# A two-helix minibinder against a bacterial hemerythrin

A histidine supplies the only aromatic ring at this binding site on hemerythrin from an Actinomycetota bacterium. It shares a largely helical surface with a run of acidic residues, a patch of leucines and valines, and a few lysines.

Target sequence: MDAIVMLKDEHKDLEKLFKQLDKDDLSVIPAICSALTLHITVEEQVFYPEINKRTDVEADDIAEVLQEHHLLKVLVEEIRELTPEDIEYKAKAKVLTELARHHHEEEETELFPEVREELGRKRLQEIGGKMEQFKIDVAKG

Starting 66-residue minibinder: QFDDKDRLQRVKRRVLRKLAIIFQKIREIARRALEDDDDGDDDDDDDDDETLILKVLLKLILRLLQ

Here is the predicted structure of the unmutated complex.
């Protein structure tokens, strides 16, 4: 499966969880945190290093993604230190999901089209294979 | 070396602008949620939600600036 299709499918799966939080189902917040953490890790360890090596995507655009990832990780850590009874728990989770939505939307509308144009289907399938193997390795580890 | 510092400052400014956009979006989402679940007084929900959201965003801004 091509790497961009994989990432877009993960964004769709995350959006399903975000929609449950929109309805004030706080029980999904741990799943949101876990799914976002794995998603970000795959992007940082496989996807964006490959993009940096193999495309002319601007370094500023990659650096911006990494700064947004940092903010997402900060929020995940803070949420994990709280319980659902803490008054900040819901507020932090709502900020997390809106930041993630905006981040995913910009990837899909601005970054991913440039990456697809430069790499093409075959190269994206190679990167997707590496991302899949990384996820298998993390699950065993 | 100067490139790294300049890039970080440019990128931080871009992310700060995005946080402002996200703040307005979160405020609109909170306003809509209050309209759907209007069983009591609104003074307690409105102030607490915006204050907590602003506090979270300010912490993110401070993390970005460090």
């Amino acid at each position: 499966m091509d790497a961009i299709v994989m990432l877009k499918d993960e964004h769709k799966d995350l959006e399903k969880l975000f929609k449950q939080l929109d309805k004030d189902d706080l029980s999904v917040i741990p799943a949101i945190c876990s799914a976002l953490t794995l998603h970000i890790t795959v992007e940082e360890q496989v996807f964006y290093p490959e993009i940096n090596k193999r495309t002319d995507v601007e370094a500023d655009d990659i650096a911006e993604v990494l700064q947004e990832h940092h903010l997402l990780k900060v929020l995940v850590e803070e949420i994990r230190e709280l319980t659902p009874e803490d008054i900040e728990y819901k507020a932090k989770a709502k900020v997390l999901t809106e930041l993630a939505r905006h981040h995913h939307e910009e990837e899909e509308t601005e970054l991913f089209p440039e990456v697809r144009e430069e790499l093409g289907r075959k190269r994206l399938q190679e990167i997707g294979g590496k991302m899949e193997q990384f996820k298998i390795d993390v699950a065993k580890g | 070396q100067f490139d790294d510092k300049d890039r970080l400052q440019r990128v931080k400014r871009r992310v700060l602008r995005k946080l402002a956009i996200i703040f307005q979006k979160i405020r609109e989402i909170a306003r809509r949620a209050l309209e759907d679940d209007d069983d009591g007084d609104d003074d307690d929900d409105d102030d607490d939600d915006e204050t907590l959201i602003l506090k979270v965003l300010l912490k993110l801004i401070l993390r970005l600036l460090q």

The binder's first helix lay along the acidic run from target Asp60 toward target His102, while its second covered the aliphatic patch around target Leu75 and Val95. All structures and binding outcomes here were computed by a model, not measured. Each mutant was made from the best design so far and compared with it, and every mutation is in the binder.

## 1. Ile53→Met

Ile53, on the second helix, only grazed target Val95. Its replacement was predicted to be strongly beneficial, and this mutant became the best design so far. Methionine packed against target Ala91, Lys94 and Val95, probably because its longer, unbranched chain reached nonpolar surface that isoleucine could not. Elsewhere, binder Val15 and Leu64 picked up target Gln67, while binder Ile26 left target Glu98.

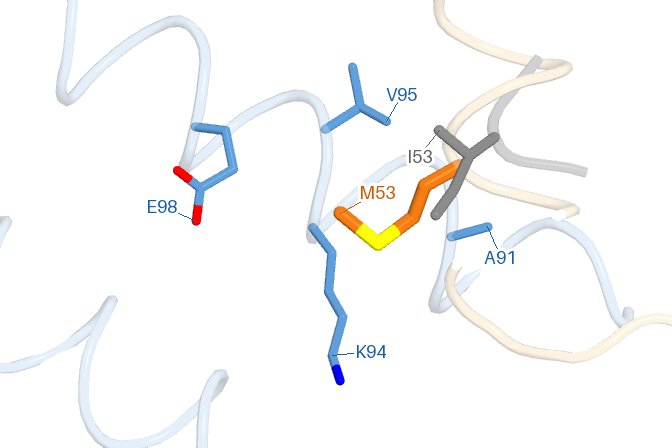
Ile53→Met beside target Ala91, Lys94, Val95 and Glu98, with the old side chain gray, the new one orange and target residues blue. Dashes in these pictures mark polar contacts in a single prediction; only those that persist from model to model count as bonds in the text.

## 2. Leu19→Gln + Met53→Glu + Leu64→Met

Leu19 rested on target Leu71, Met53 on target Ala91, Lys94 and Val95, and Leu64 on target Gln67. The combination was predicted to be severely deleterious, with no reliable docking. Two hydrophobic contacts had turned polar at once, a plausible cause, though neither can be singled out.

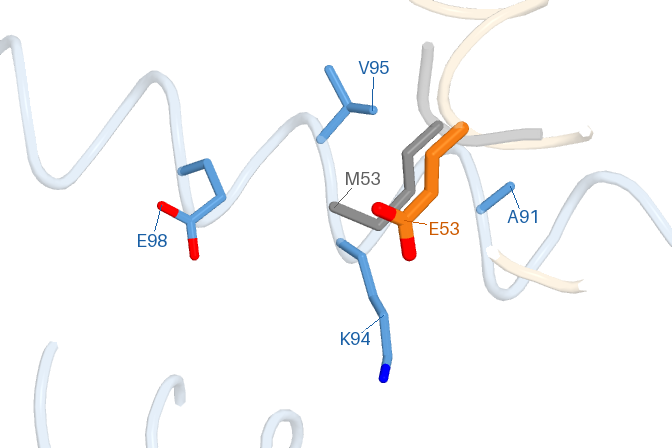
Met53→Glu with target Ala91, Lys94, Val95 and Glu98.

## 3. Arg63→Lys

Arg63, near the end of the second helix, lay against target Val74 and formed a salt bridge with target Glu78. Lysine was predicted to be neutral and was not kept. It preserved both contacts, as suits another long, positive side chain, and binder Leu60 additionally reached target Leu71.

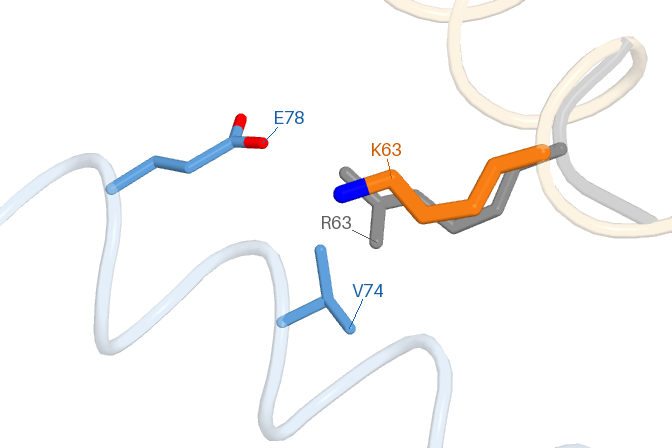
Arg63→Lys with target Val74 and Glu78.

## 4. Val11→Asn

Val11, on the first helix, nestled among target Asp60, Ala63, Glu64 and Gln67. This single mutation was predicted to be highly deleterious. Asparagine merely brushed target Ala63 and Glu64. Despite its charged rim, this spot seems to offer mainly carbon atoms, a poor return for stripping water from an amide.

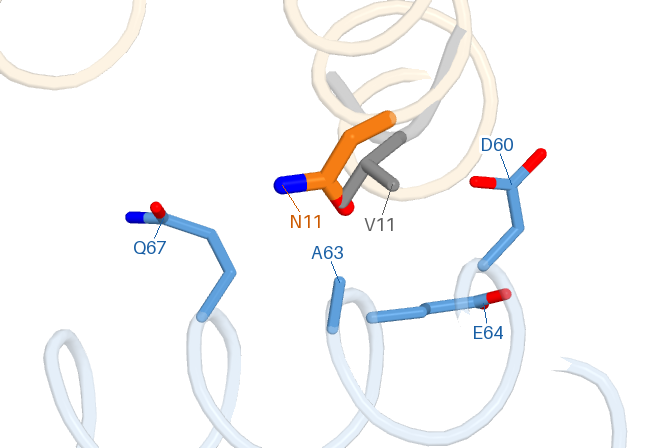
Val11→Asn among target Asp60, Ala63, Glu64 and Gln67.

## 5. Arg14→Leu

Arg14 formed salt bridges with target Asp61 and Glu64 and also packed against the latter. The prediction for leucine was deleterious. The packing survived but both bridges vanished, suggesting that the positive charge mattered here.

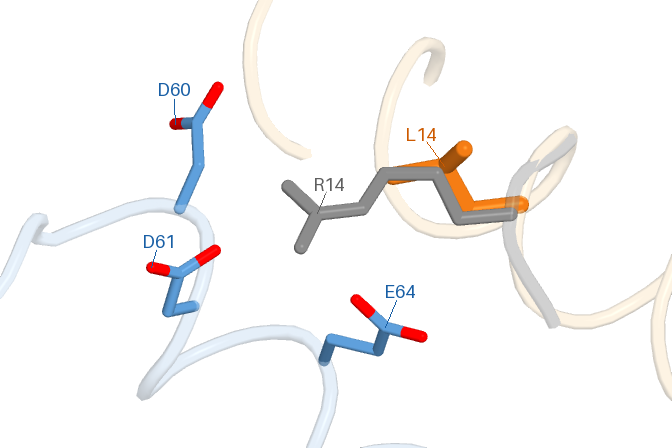
Arg14→Leu facing target Asp60, Asp61 and Glu64.

## 6. Val15→Ile + Lys18→Asn + Leu52→Phe

Val15 touched target Gln67 and Glu68, and Leu52 touched target Ile87. Lys18 paired with target Glu64 and Glu68 and extended to target His102 and Glu106. Together the mutations were predicted to be strongly deleterious. Ile15 and Phe52 kept their partners, but Asn18 replaced the salt bridges with hydrogen bonds and fell short of target Glu106. Binder Leu19 also lost target Leu71. The missing charge is a likely culprit, although added bulk may have contributed.

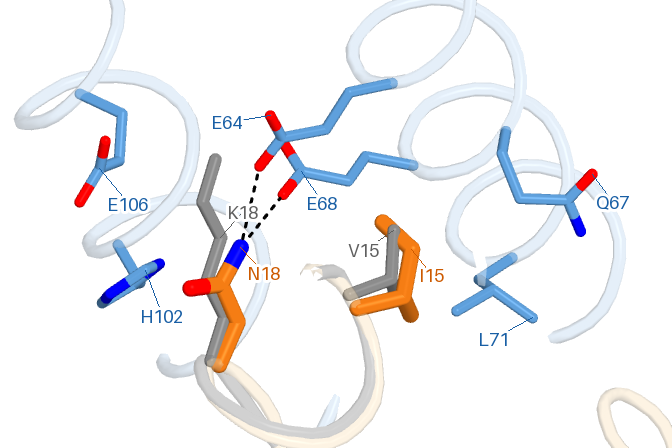
Lys18→Asn and Val15→Ile with target Glu64, Gln67, Glu68, Leu71, His102 and Glu106.

## 7. Arg10→Pro + Arg63→Leu + Leu64→Ala

Arg10 bridged to target Asp60, Arg63 engaged target Val74 and Glu78, and Leu64 leaned on target Gln67. A large deleterious effect was predicted. Leu63 packed on target Leu71 and Val74, while Pro10 and Ala64 made only glancing contact. Binder Arg7 also lost its bridge to target Asp60, so proline, which lacks a backbone amide hydrogen, may have disturbed that part of the helix.

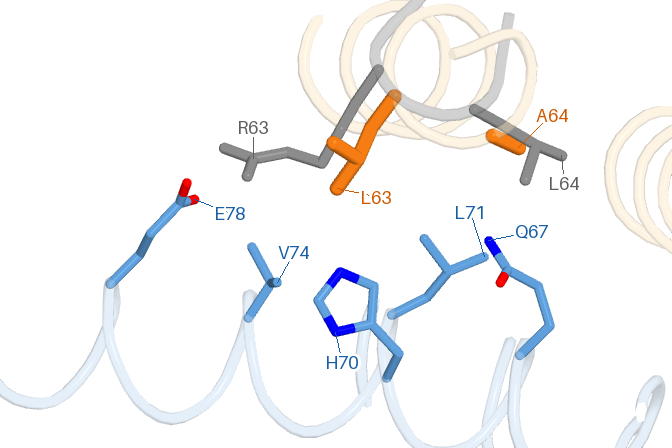
Arg63→Leu and Leu64→Ala with target Gln67, His70, Leu71, Val74 and Glu78.

## 8. Arg10→Tyr + Val15→Phe + Arg63→Leu

The two arginines bridged to target Asp60 and Glu78, respectively, and Val15 sat against target Gln67 and Glu68. This mutant was also predicted to be severely deleterious, and it could not be placed with confidence. A ring may have been too large for the valine's space, or the charge at position 10 may have been missed.

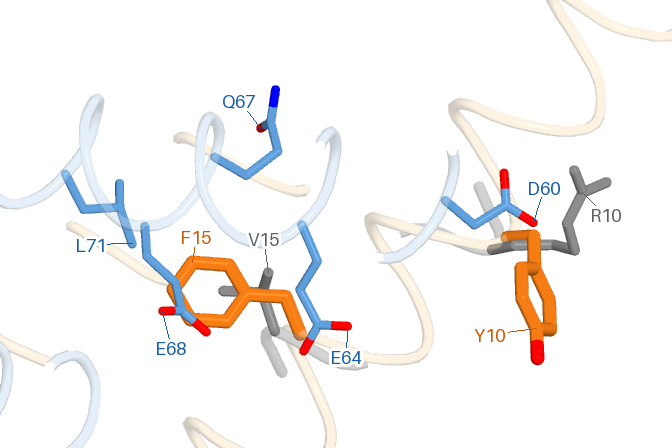
Val15→Phe and Arg10→Tyr with target Asp60, Glu64, Gln67, Glu68 and Leu71.

## 9. Leu19→Phe + Ile21→Phe + Ile22→Pro

On the first helix, Leu19 met target Leu71, Ile21 skimmed target His102, and Ile22 covered target Leu99 and His102. The set was predicted to be highly deleterious, leaving no dependable binding mode. A mid-helix proline is the obvious suspect, but the two new rings could also have crowded the interface.

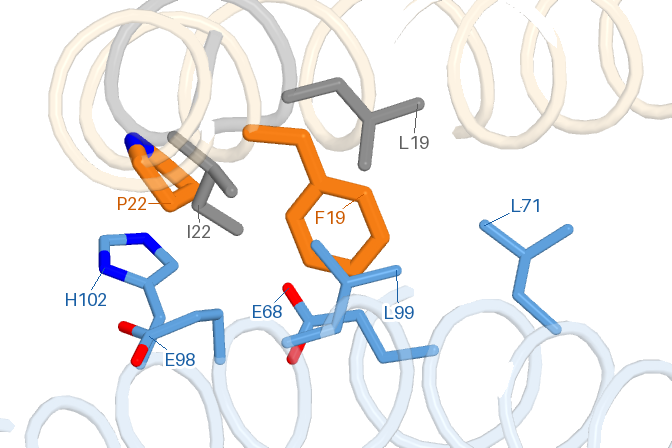
Leu19→Phe and Ile22→Pro with target Glu68, Leu71, Glu98, Leu99 and His102.

## 10. Asp49→Trp + Leu52→Thr + Val56→Asp

Asp49 paired with target Lys90 and Lys94, close to the like charge of target Asp24. Leu52 packed on target Ile87, and Val56 on target Lys92 and Val95. The predicted effect was strongly deleterious, and no convincing complex emerged. Burying a carboxylate against target Val95 would be costly, though the other mutations may share the blame.

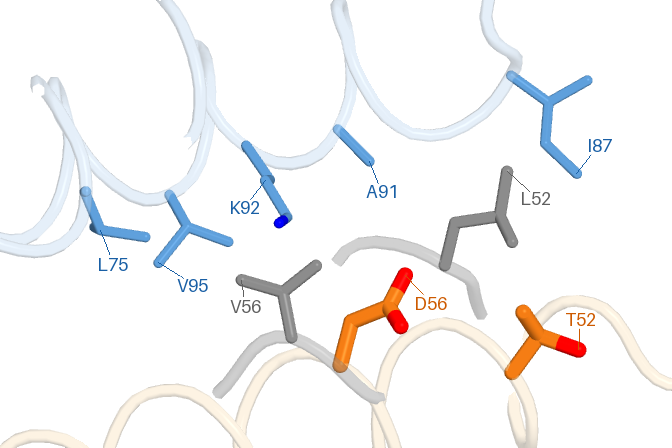
Val56→Asp and Leu52→Thr, laid onto the earlier design's pose, with target Leu75, Ile87, Ala91, Lys92 and Val95.

## 11. Leu57→Phe

Leu57 made only faint contact with target Val95 and Leu99. Phenylalanine was predicted to be deleterious by a wide margin. It did pack on target Val95, and binder Ile26 and Leu52 gained target Glu98 and Ala91, but binder Lys59 came near the positive target Lys92. These contacts hardly explain so large a loss; perhaps the ring strained the fit between the helices.

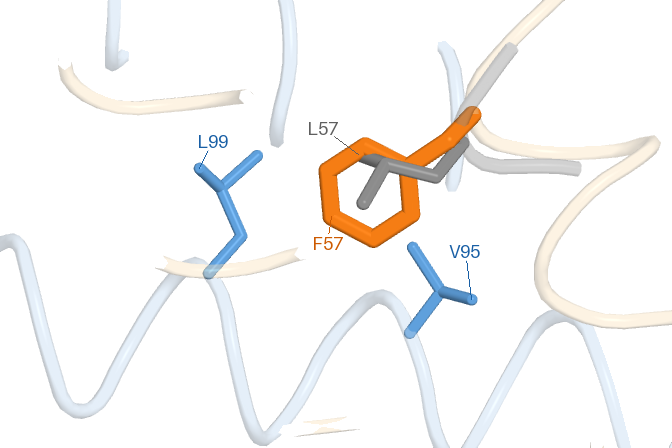
Leu57→Phe beside target Val95 and Leu99.

## 12. Glu50→Ala + Val56→Ile + Leu64→Ala

Glu50 had no steady partner, Val56 lay on target Lys92 and Val95, and Leu64 lay on target Gln67. The trio was predicted to be deleterious. Ile56 added target Ala91, and nearby binder leucines gained packing, but Ala64 scarcely reached the target and binder Lys59 lost its bridge to target Glu88. Shortening residue 64 may have cost more than the extra packing returned.

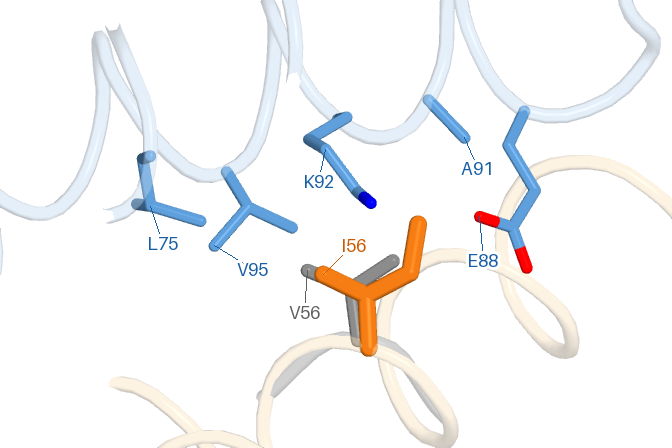
Val56→Ile with target Leu75, Glu88, Ala91, Lys92 and Val95.

## 13. Gln9→Arg

Gln9, on the first helix, made no lasting contact with the target. Arginine was predicted to be neutral and was not carried forward. It found no partner either, so extra positive charge away from the interface apparently offered little.

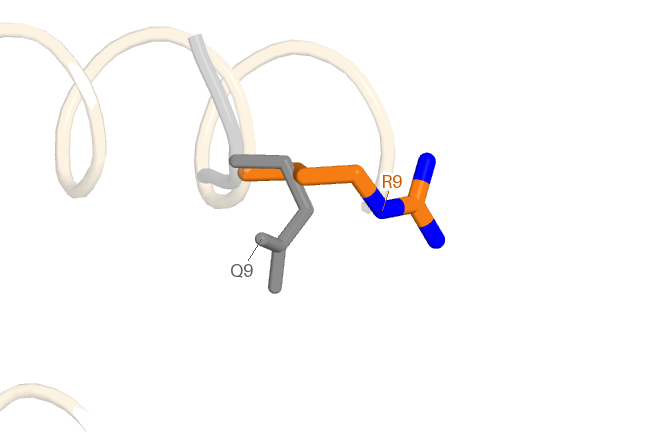
Gln9→Arg, with no target residue close enough to be drawn.

## 14. Lys25→Ile

Lys25, late in the first helix, formed a salt bridge with target Glu98. The mutation was predicted to be severely deleterious, and the docking became uncertain. With no trustworthy contacts to inspect, the cause is unclear, but a branched hydrophobic residue may suit this polar edge poorly.

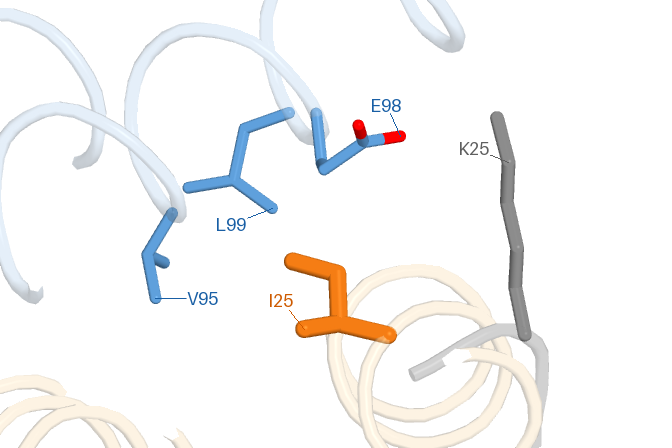
Lys25→Ile, laid onto the earlier design's pose, with target Val95, Glu98 and Leu99.

## 15. Lys18→Arg

Lys18 bridged target Glu64 and Glu68 while touching target His102 and Glu106. Conservative as it was, the swap was predicted to be deleterious. Arginine kept both bridges and added one to target Glu106, so the contacts do not account for the result. Its broader guanidinium group may simply have fitted less comfortably.

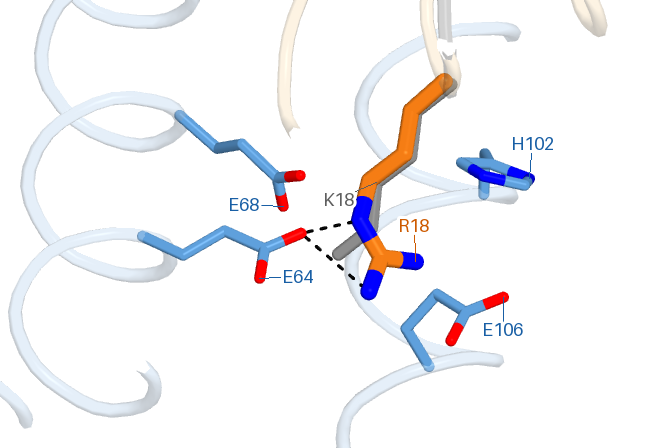
Lys18→Arg among target Glu64, Glu68, His102 and Glu106.

## 16. Leu19→Tyr + Leu52→Tyr + Leu60→Gln

These three leucines packed on target Leu71, Ile87 and Leu75, respectively. Replacing them was predicted to be highly deleterious, with no well-defined complex. Each mutation brought a polar group to an aliphatic contact, and the tyrosines added bulk, so the damage may have been cumulative.

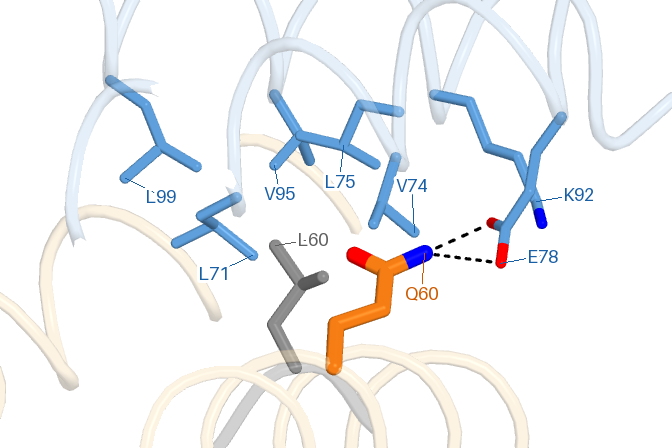
Leu60→Gln with target Leu71, Val74, Leu75, Glu78, Lys92, Val95 and Leu99.

## 17. Leu8→Met + Ile22→Asn + Met53→Arg

Leu8 grazed target Gln67, Ile22 packed on target Leu99 and His102, and Met53 spanned target Ala91, Lys94 and Val95. The prediction was again strongly deleterious. Met8 had no stable contact, Asn22 barely met the surface, and Arg53 lost target Lys94. Binder Lys18 also left target His102, and binder Asp49 lost its bridge to target Lys90. Weaker hydrophobic packing and a positive charge near the target's lysines are both plausible causes.

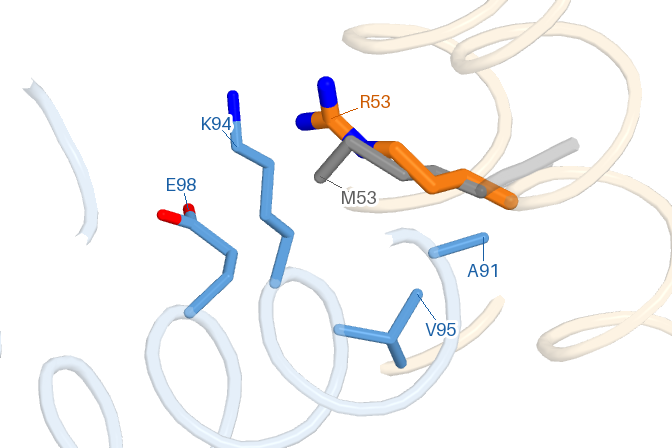
Met53→Arg with target Ala91, Lys94, Val95 and Glu98.

## 18. Asp6→Glu + Lys25→Glu + Arg63→Leu

Asp6 had no steady partner, Lys25 paired with target Glu98, and Arg63 contacted target Val74 and Glu78. This combination was predicted to be beneficial and became the best design so far. Glu6 stayed clear of the target, Glu25 hydrogen-bonded to target His102, and Leu63 remained on target Val74. Binder Leu64 gained target Leu71, while binder Lys18 slipped off the histidine.

No single mutation can take the credit, but neither surrendered salt bridge was indispensable. That suggests mutant 14 suffered from the isoleucine itself, and that mutants 7 and 8 suffered mainly from mutations other than Arg63→Leu.

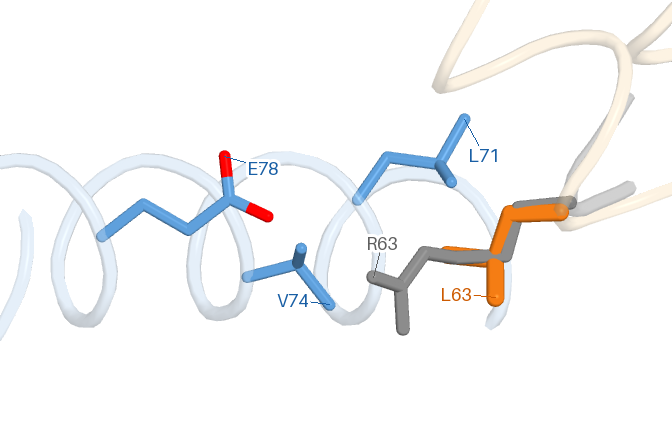
Arg63→Leu with target Leu71, Val74 and Glu78.

## 19. Asp48→Glu + Asp49→Val + Val56→Ile

Asp48, in the loop, had no regular contact. Asp49 bridged target Lys90 and Lys94 near target Asp24, and Val56 packed on target Ala91, Lys92 and Val95. The mutant was predicted to be neutral and was not kept. Glu48 reached target Ile87, Val49 covered target Ile87, Lys90 and Ala91, and Ile56 kept the valine's partners. The new packing may have offset the loss of the Asp49 bridges and of the one between binder Lys59 and target Glu88.

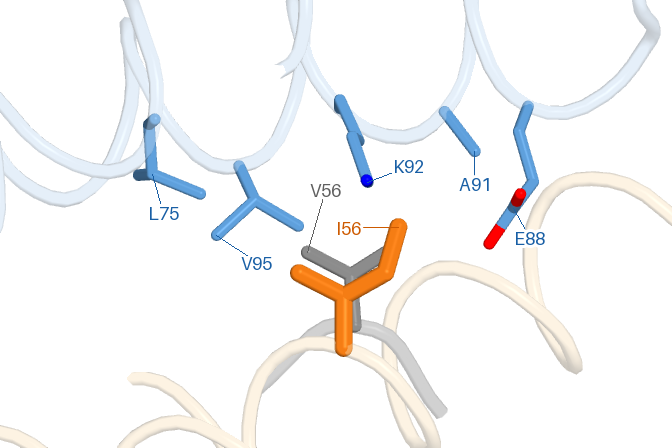
Val56→Ile with target Leu75, Glu88, Ala91, Lys92 and Val95.

## The final design

Mutant 18 was the best overall, carrying Asp6→Glu + Lys25→Glu + Ile53→Met + Arg63→Leu. It had a confidently modelled interface and was predicted to bind far better than the starting design.

Final sequence: QFDDKERLQRVKRRVLRKLAIIFQEIREIARRALEDDDDGDDDDDDDDDETLMLKVLLKLILLLLQ

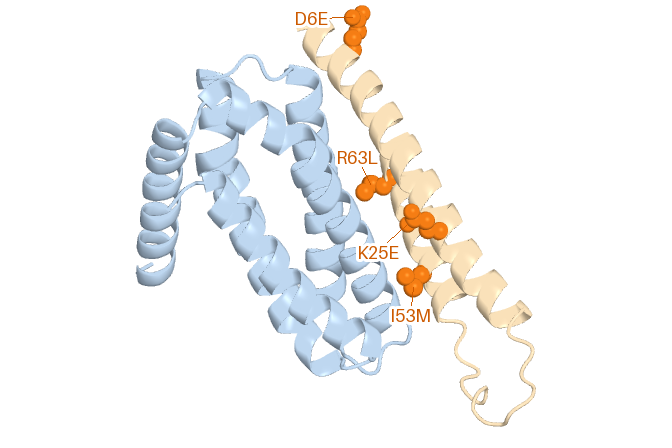
The final complex, with the target pale blue, the binder pale orange and side chains that differ from the start as orange spheres.

## What this target wants

Along the first helix, the predictions favor positive side chains facing the acidic run: Arg14 for target Asp61 and Glu64, and lysine in preference to arginine at position 18 for target Glu64, Glu68 and Glu106. Binder Arg7 and Arg10 added bridges to target Asp60. Among these charges, position 11 favored valine over a polar amide. Position 25 accepted lysine or, in combination, glutamate, but not isoleucine.

On the hydrophobic patch, they favor aliphatic residues. The clearest gain came from Met53 against target Ala91, Lys94 and Val95. Binder Val15, Leu19, Ile22, Leu52, Val56, Leu60 and Leu64 supplied the surrounding packing, though they were changed only in groups and their individual weights are uncertain. Positions 49 and 63 were more forgiving and could trade salt bridges for packing.

The predictions argue against polar or charged groups at the central hydrophobic positions, prolines within the first helix, and aromatic rings in place of interface leucines or valines, most clearly at position 57.